Target, zinc-binding protein: MTTRSNLPLVYSCSGCSSAAQLANHLALRLDRAGLAEMSCIAGIGGDVPALVATARKAARAGRPVLAIDGCALACARACLHQRGLAPTEHVQLAEDGVRKSYHADFDPAQADRLYDRLAHRIAQLGPVSPEPSSVPGAPTRRTAPG

Starting antibody Fv: VH: QVQLQESGPGLVKPSETLSLTCTVSGFSVSKAIWHWVRQAPGKGLEWLGVIIGSGRTNYNTPFTSRLTISVDTSKNQFSLKLSSVTAADTAVYYCALSEPERGWHWGQGTLVTVSS VL: EIVLTQSPDFQSVTPKEKVTITCRASQSVGSSLHWYQQKPDQSPKLLIKHASELASGIPSRFSGSGSGTDFTLTINSLEAEDAATYYCQQRYKLQTTFGQGTKLEIK

Computed backbone of the complex, before any changes:
Amino acid sequence: MTTRSNLPLVYSCSGCSSAAQLANHLALRLDRAGLAEMSCIAGIGGDVPALVATARKAARAGRPVLAIDGCALACARACLHQRGLAPTEHVQLAEDGVRKSYHADFDPAQADRLYDRLAHRIAQLGPVSPEPSSVPGAPTRRTAPG
Amino acid sequence: QVQLQESGPGLVKPSETLSLTCTVSGFSVSKAIWHWVRQAPGKGLEWLGVIIGSGRTNYNTPFTSRLTISVDTSKNQFSLKLSSVTAADTAVYYCALSEPERGWHWGQGTLVTVSS
Amino acid sequence: EIVLTQSPDFQSVTPKEKVTITCRASQSVGSSLHWYQQKPDQSPKLLIKHASELASGIPSRFSGSGSGTDFTLTINSLEAEDAATYYCQQRYKLQTTFGQGTKLEIK
């Protein structure tokens, strides 16, 4: 596998709701189809050095980054923003007609139709100019109380 | 409206390279998913490969060593090269656009015969 | 690789009869399964998308059903113009595959 680093990166939110599970499912589908390489949003949120480095290298190289969020809370995008990064493309499934349900699974037929649209959307992503290193105005959090 | 037209030599000698071009109008070649499929006489459809985004390719496993698919954005074309051909490569070759809600849009197909 | 196996390979049918063609996938493809009709010397024409959705301009005598690994194309009240070869295609993976085809002839 000599070309996976040339694929767009994809991140998804996670959680127990149907919308969060659908976001993760779509990211996995893109990865398994060879259209994207899925990386770990938990590593971005937890500031894990190797996983953050992957995202920073992508930004420097102009490698496209897709973030898929199940709802308006946009947790995957927020994780990237905390590391001073922005996705090339952000998908919020609520804007695509996905309804959030707790304690229920997503609709598999809806998932297949959304996947088809995402696959074509990601094919439109080409190399991009490197993103700025931070979102303007984003605070630096201090997490070590004295 | 999108239109796809295959072009290239109809006759290729064994051991040479089969070269075809798909000319695209009505849509940017760099912005979609483009396929090559072939069909040997009396046989079924055989997917050869795809070019996506700004040049990324994925080839059907038997063709990995012989097939090259490329894009020429200045001419709005994508192309197929299949090296070291034999009579088994005689087929109608189709180019196709993958569309999210309409299925594939296919060219008319062009017959390539591999013969001395 | 996802292998699609169609049944039957060939069927000779009387006009106005119901025809059923099956497609079985070697692993689940969800509903990412499409059906095409191909007449001699023509490119394939989409009939059914996403397992069960009739494509634009296709007569309502065509229908599709199934999900996962087992899919069916049905032609109600076959017409002479339906003599063709029919293929299923999975688009679940970027490496798409086609069934081997089912040839229908009018008898």

The structures and binding effects described here were all inferred by computation, and none was observed experimentally.

## Variant 1: H:E101Y + L:L94Q

H:E101Y + L:L94Q was predicted to be strongly deleterious relative to the starting design, the first template. (H: and L: mark the antibody's heavy and light chains, each numbered sequentially; target residues have no prefix.) L:Leu94 in CDR-L3 had rested against Leu35, while H:Glu101 in CDR-H3 only grazed Asp116 and Arg117. The variant could not be placed reliably on the target. Losing either a hydrophobic contact or a negative charge near Arg117 might have been responsible.

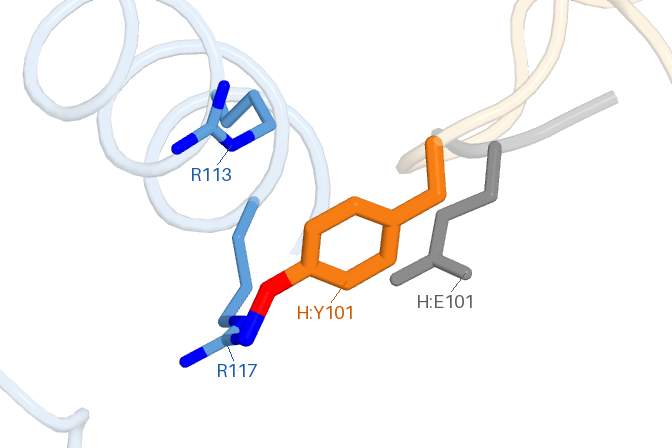
H:E101Y beside Arg113 and Arg117, with the old side chain in gray, the new one in orange and target residues in blue. The close-ups each come from a single predicted structure, whose polar contacts are dashed; the description keeps to bonds found in a majority of the models.

## Variant 2: H:S54K

On its own, H:S54K was predicted to be deleterious. H:Ser54 in CDR-H2 had made no consistent contact with the target, and the lysine variant had no dependable pose, so the contacts did not explain the result.

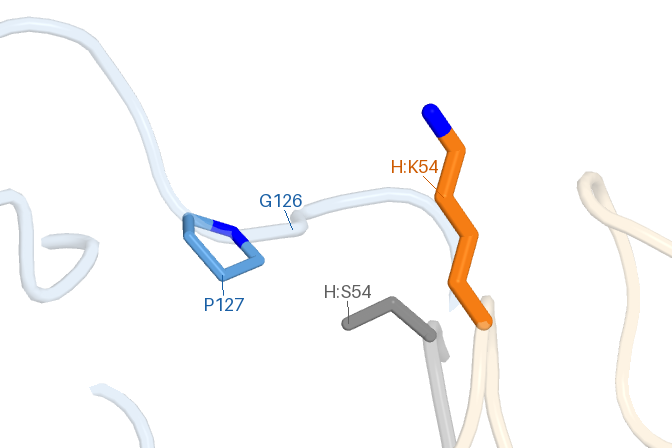
H:S54K, overlaid on the template's pose, near Gly126 and Pro127.

## Variant 3: L:S32A + L:Y92Q

The prediction for L:S32A + L:Y92Q was strongly deleterious. L:Tyr92 in CDR-L3 had lain against Arg29 and hydrogen-bonded to it through the backbone, while L:Ser32 in CDR-L1 brushed Arg29 and Asp112. No convincing complex emerged afterwards. Glutamine lacks the broad aromatic face that suits an arginine, a plausible cost, although the serine hydroxyl disappeared at the same time.

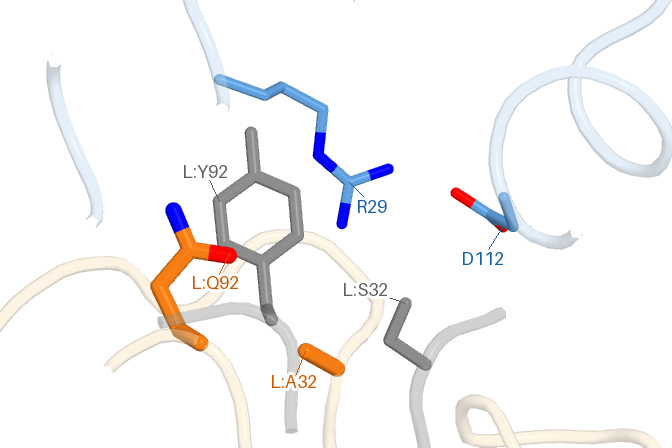
L:S32A + L:Y92Q with Arg29 and Asp112.

## Variant 4: H:I33L

H:I33L was predicted to be deleterious. H:Ile33 in CDR-H1 had sat against His120 and Ala123 on a target helix, and with leucine the antibody's placement became uncertain. Since the two side chains share their size and hydrophobic character, the position appeared sensitive to shape.

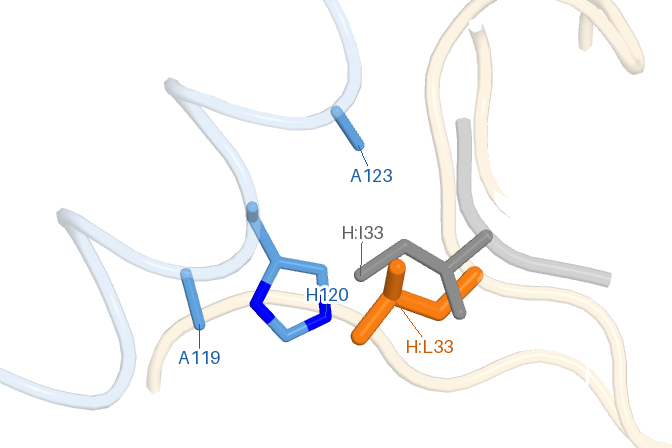
H:I33L with Ala119, His120 and Ala123.

## Variant 5: H:G53R

A strongly deleterious effect was predicted for H:G53R. H:Gly53 in CDR-H2 had just reached Ala123, and the arginine variant found no well-defined pose. There may have been too little room for a long side chain, or the loop may have needed glycine's backbone freedom.

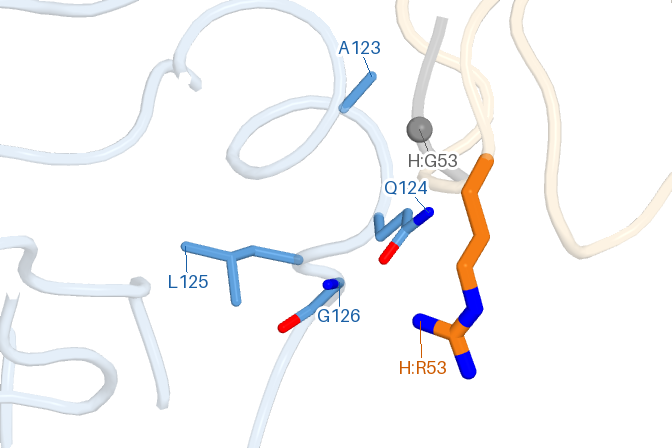
H:G53R, overlaid on the template's pose, with Ala123, Gln124, Leu125 and Gly126.

## Variant 6: L:H50N + L:Y92T

Together, L:H50N + L:Y92T were predicted to be strongly deleterious. Each mutation removed a ring from beside a target arginine: L:His50 in CDR-L2 had packed against Arg113, and L:Tyr92 against Arg29. The new complex could not be modelled with confidence. Small polar side chains probably replaced those surfaces poorly, though their separate effects were unknown.

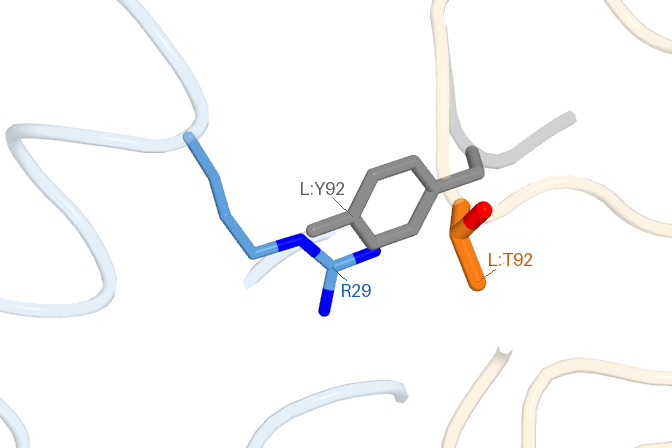
L:Y92T beside Arg29.

## Variant 7: H:G53I + L:K93L

H:G53I + L:K93L was predicted to be strongly deleterious. L:Lys93 in CDR-L3 had lacked a stable target partner, H:Gly53 had only skimmed Ala123, and the variant gave no trustworthy pose. Isoleucine and arginine differ chemically but both add bulk, which fitted a need for glycine at H:53 without excluding a cost from the light-chain mutation.

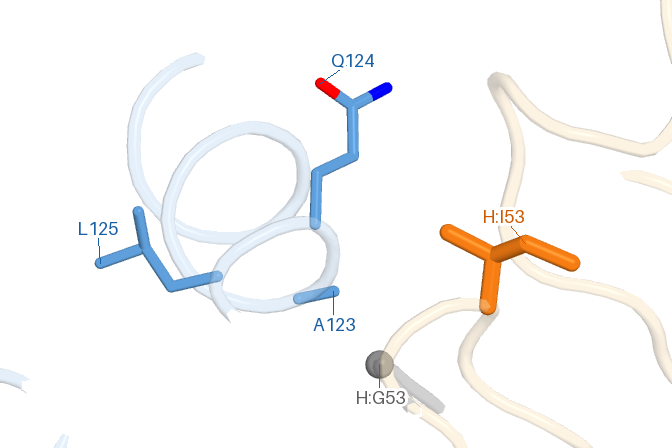
H:G53I with Ala123, Gln124 and Leu125.

## Variant 8: H:P100Q + L:S31H

H:P100Q + L:S31H was predicted to be roughly neutral and was not kept. H:Gln100 in CDR-H3 covered Arg117 and His120, as proline had. L:His31 in CDR-L1 retained the backbone hydrogen bond to Asp112 and added packing against Pro108 and Ala109, while the H:Glu99 backbone gained a hydrogen bond to His120. Both sites seemed to tolerate change, but the extra contacts brought no clear advantage.

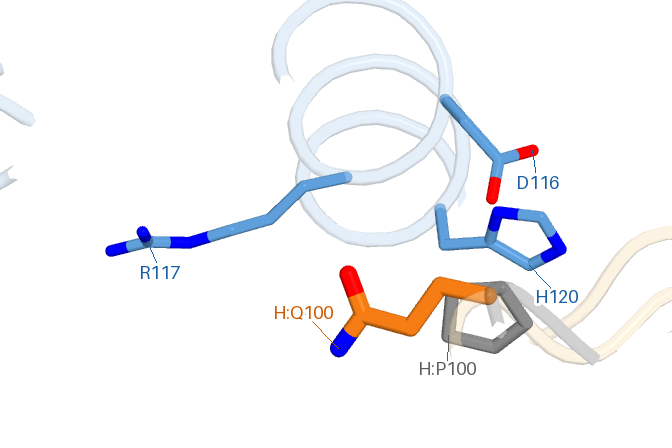
H:P100Q with Asp116, Arg117 and His120.

## Variant 9: H:I33F + H:S54K

H:I33F + H:S54K was predicted to be beneficial and became the template. H:Phe33 kept the contacts with His120 and Ala123 and extended to Leu35 and Ala119, spanning a largely hydrophobic patch between a target loop and helix. H:Lys54 found no regular partner. Because H:S54K alone had been unfavorable, the gain most likely came from the phenylalanine ring.

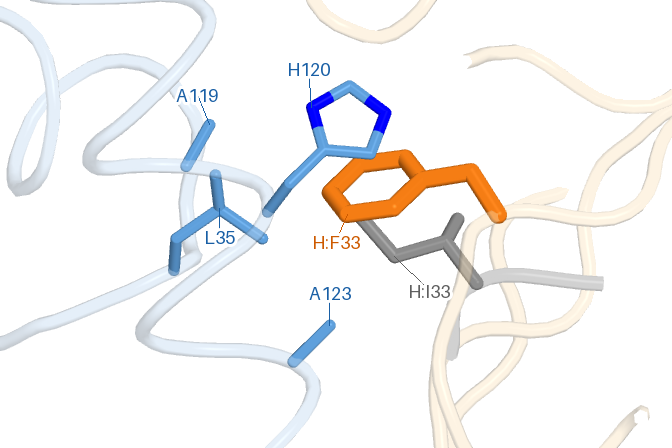
H:I33F with Leu35, Ala119, His120 and Ala123.

## Variant 10: H:F33T + L:R91Y

Against the new template, H:F33T + L:R91Y was predicted to be strongly deleterious. The mutations removed both the ring bridging Leu35 to the helix and the charge with which L:Arg91 in CDR-L3 had formed a salt bridge to Asp116. No reliable pose remained. Threonine is probably too short to cover the patch, but either loss could have dominated.

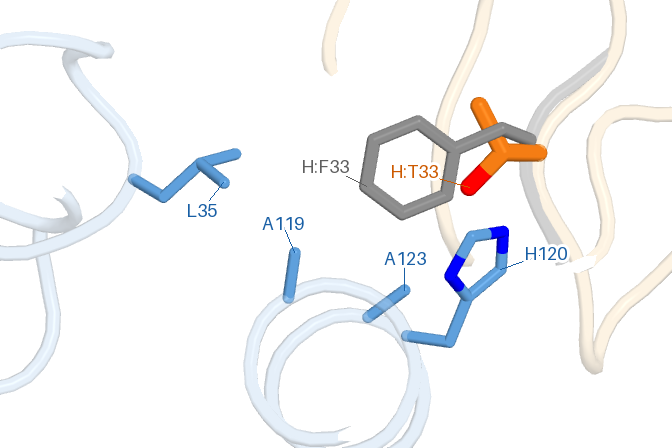
H:F33T, overlaid on the template's pose, with Leu35, Ala119, His120 and Ala123.

## Variant 11: L:S31T + L:Y92R

For L:S31T + L:Y92R the prediction was essentially neutral, leaving the template unchanged. L:Thr31 preserved serine's packing against Ala109 and backbone bond to Asp112, and added a side-chain hydrogen bond to that aspartate. L:Arg92 still lay against Arg29 but lost the backbone bond to it and formed a salt bridge with Asp112. The antibody shifted, bringing H:Lys31 against Gln124. Repulsion between the neighboring arginines may have offset the new interactions.

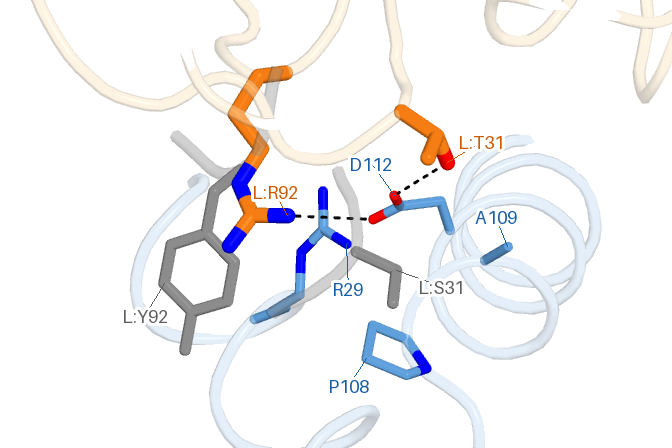
L:S31T + L:Y92R with Arg29, Pro108, Ala109 and Asp112.

## Variant 12: H:E99Q + L:G30Y

A beneficial effect was predicted for H:E99Q + L:G30Y, and both mutations entered the template. In CDR-L1, L:Gly30 had hardly reached Asp112, whereas L:Tyr30 packed against His25. H:Gln99 in CDR-H3 stayed in marginal contact with Asp116 and His120, like the glutamate before it.

As the pose adjusted, L:Ser31 met Pro108, L:His50 hydrogen-bonded to Asp112, and the L:Arg91 backbone bonded to Arg29. Hydrogen bonds from the H:Ser98 side chain to His120 and from the L:Ser31 backbone to Asp112 were lost. The new aromatic contact, the removal of negative charge near Asp116, or both could have accounted for the gain.

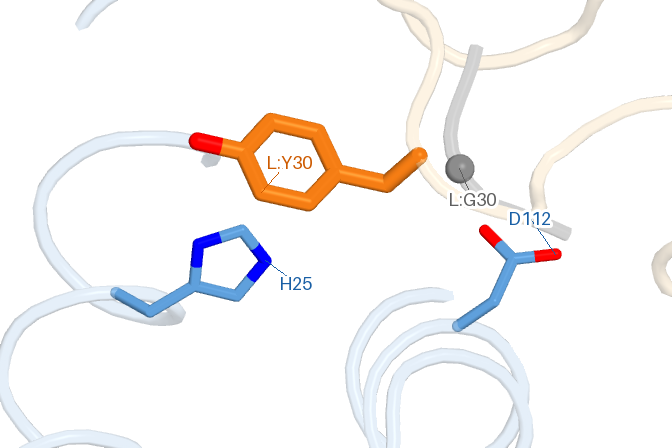
L:G30Y with His25 and Asp112.

## Variant 13: H:I52F + L:S31T

H:I52F + L:S31T was predicted to be strongly deleterious. H:Ile52 in CDR-H2 had contacted Ala123, but phenylalanine met Leu35 instead. L:Thr31 kept Ala109, gave up Pro108 and hydrogen-bonded to Asp112 through both backbone and side chain. In the shifted pose, H:Lys31 reached Gln124 and the L:Ser32 backbone bonded to Asp112, while L:His50 lost Asp112 and L:Arg91 lost its backbone bond to Arg29.

The earlier neutral pair containing L:S31T cast some suspicion on H:Phe52, but the template had since changed, so either mutation could have caused the unfavorable rearrangement.

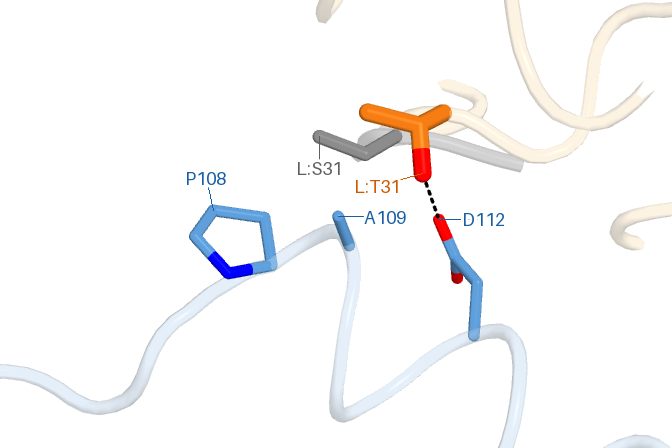
L:S31T with Pro108, Ala109 and Asp112.

## Variant 14: H:G55D + H:R102W

The pair H:G55D + H:R102W was predicted to be strongly deleterious. H:Gly55 in CDR-H2 had made no persistent contact, and H:Arg102 in CDR-H3 only a glancing one with Asp116. The variant's pose was unresolved. These sparse contacts did not account for the penalty, which might have reflected altered loop conformations.

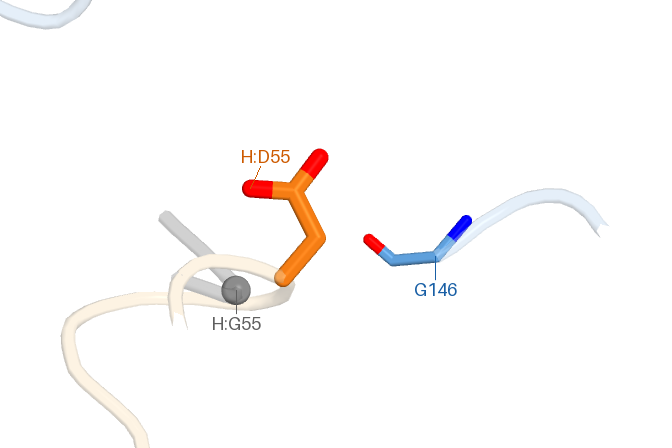
H:G55D, overlaid on the template's pose, with Gly146.

## Variant 15: L:S31A

L:S31A was predicted to be strongly beneficial and was carried into the template. L:Ala31 packed against Pro108 and Ala109 just as serine had, and the H:Ser98 side chain regained its hydrogen bond to His120. The serine hydroxyl had faced a nonpolar surface without a hydrogen-bonding partner on the target. Alanine probably kept the fit while avoiding the cost of stripping water from that hydroxyl.

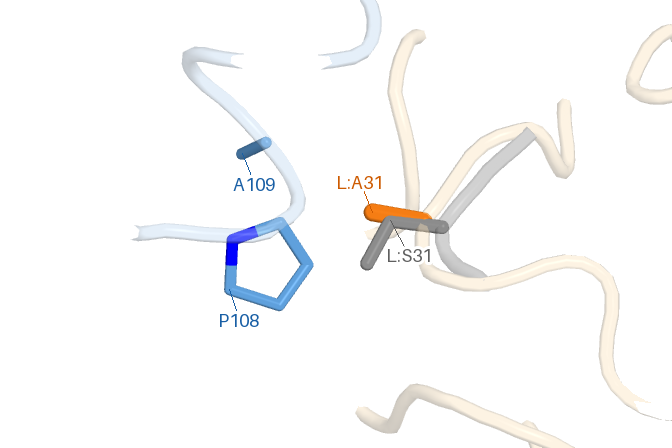
L:S31A with Pro108 and Ala109.

## Variant 16: H:F33L + L:Y30T

The prediction for H:F33L + L:Y30T was deleterious. H:Leu33 held on to His120 but lost Leu35, Ala119 and Ala123, although H:Ile52 picked up the last of these. L:Tyr30 had by now been resting against both His25 and Phe106, whereas threonine only brushed His25 and Arg29. Both smaller side chains covered less of the target, so both may have contributed.

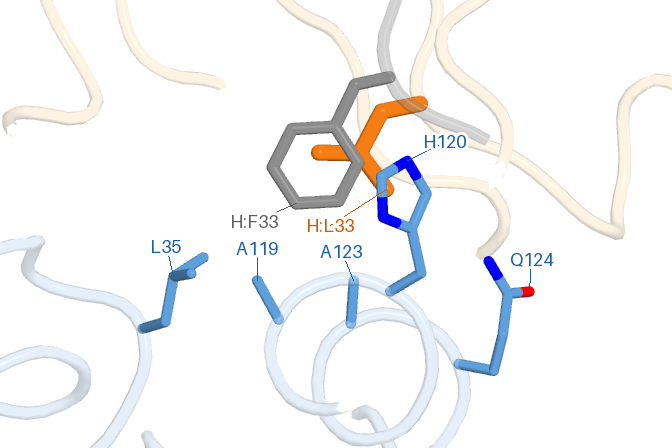
H:F33L with Leu35, Ala119, His120, Ala123 and Gln124.

## Variant 17: L:H34K + L:Y92Q

L:H34K + L:Y92Q was predicted to be deleterious. L:His34 in CDR-L1 had lightly touched Asp112, and lysine formed no lasting contact. L:Gln92 traded tyrosine's packing and backbone bond with Arg29 for side-chain hydrogen bonds to it, and also packed against and bonded to Tyr115.

The antibody moved, bringing H:Ile52 to Gln124, L:Tyr30 to Arg29 and L:Ala31 to Asp112. However, H:Phe33 left Leu35 and Ala119, and H:Ser98 lost its backbone bond to His120. The new contacts apparently did not repay those losses.

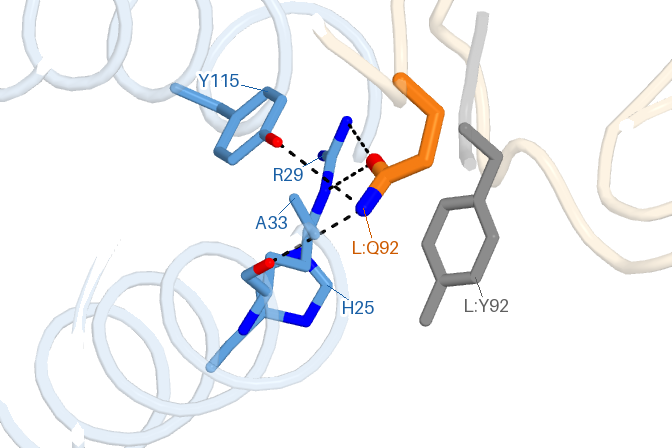
L:Y92Q with His25, Arg29, Ala33 and Tyr115.

## The final design and what the target favored

The best design was variant 15: VH: QVQLQESGPGLVKPSETLSLTCTVSGFSVSKAFWHWVRQAPGKGLEWLGVIIGKGRTNYNTPFTSRLTISVDTSKNQFSLKLSSVTAADTAVYYCALSQPERGWHWGQGTLVTVSS VL: EIVLTQSPDFQSVTPKEKVTITCRASQSVYASLHWYQQKPDQSPKLLIKHASELASGIPSRFSGSGSGTDFTLTINSLEAEDAATYYCQQRYKLQTTFGQGTKLEIK

It carried H:I33F + H:S54K + H:E99Q + L:G30Y + L:S31A, a set predicted to be strongly beneficial relative to the start, and its interface was modelled with confidence.

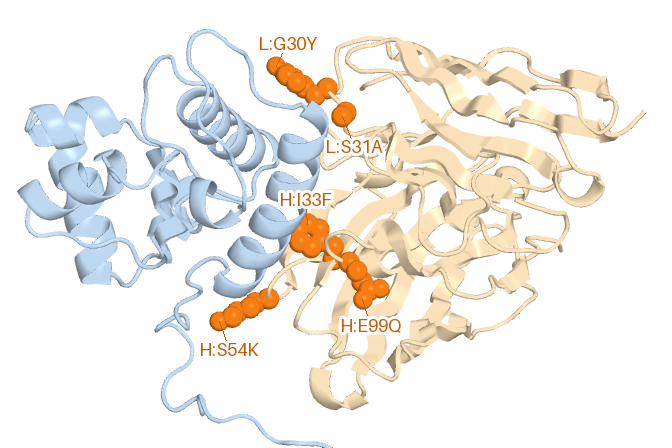
The final complex, with the target in pale blue, the antibody in pale orange and side chains that differ from the start as orange spheres.

The predictions favored close-fitting packing: phenylalanine at H:33 across Leu35, Ala119, His120 and Ala123, and a small nonpolar alanine at L:31 against Pro108 and Ala109. Tyrosine appeared to suit L:30, against His25 and Phe106, and L:92, against Arg29, though neither position was changed alone.

Polar contacts surrounded this packing. H:Ser98 hydrogen-bonded to His120, beside H:Pro100 on Arg117 and His120. The acidic H:Glu101 and L:Glu53 paired with Arg117 and Arg113, respectively. L:Ser32 and L:His50 bonded to Asp112, and the backbones of L:Arg91 and L:Tyr92 held Arg29. H:Arg56 lay against Leu7 and Pro127 and bonded to the Gly34 backbone.

The predictions argued against bulky replacements for H:Gly53, smaller side chains at H:33 and, in the later pose, a hydroxyl at L:31. Extra hydrogen bonds brought no predicted advantage when they came with like charges side by side or displaced established packing.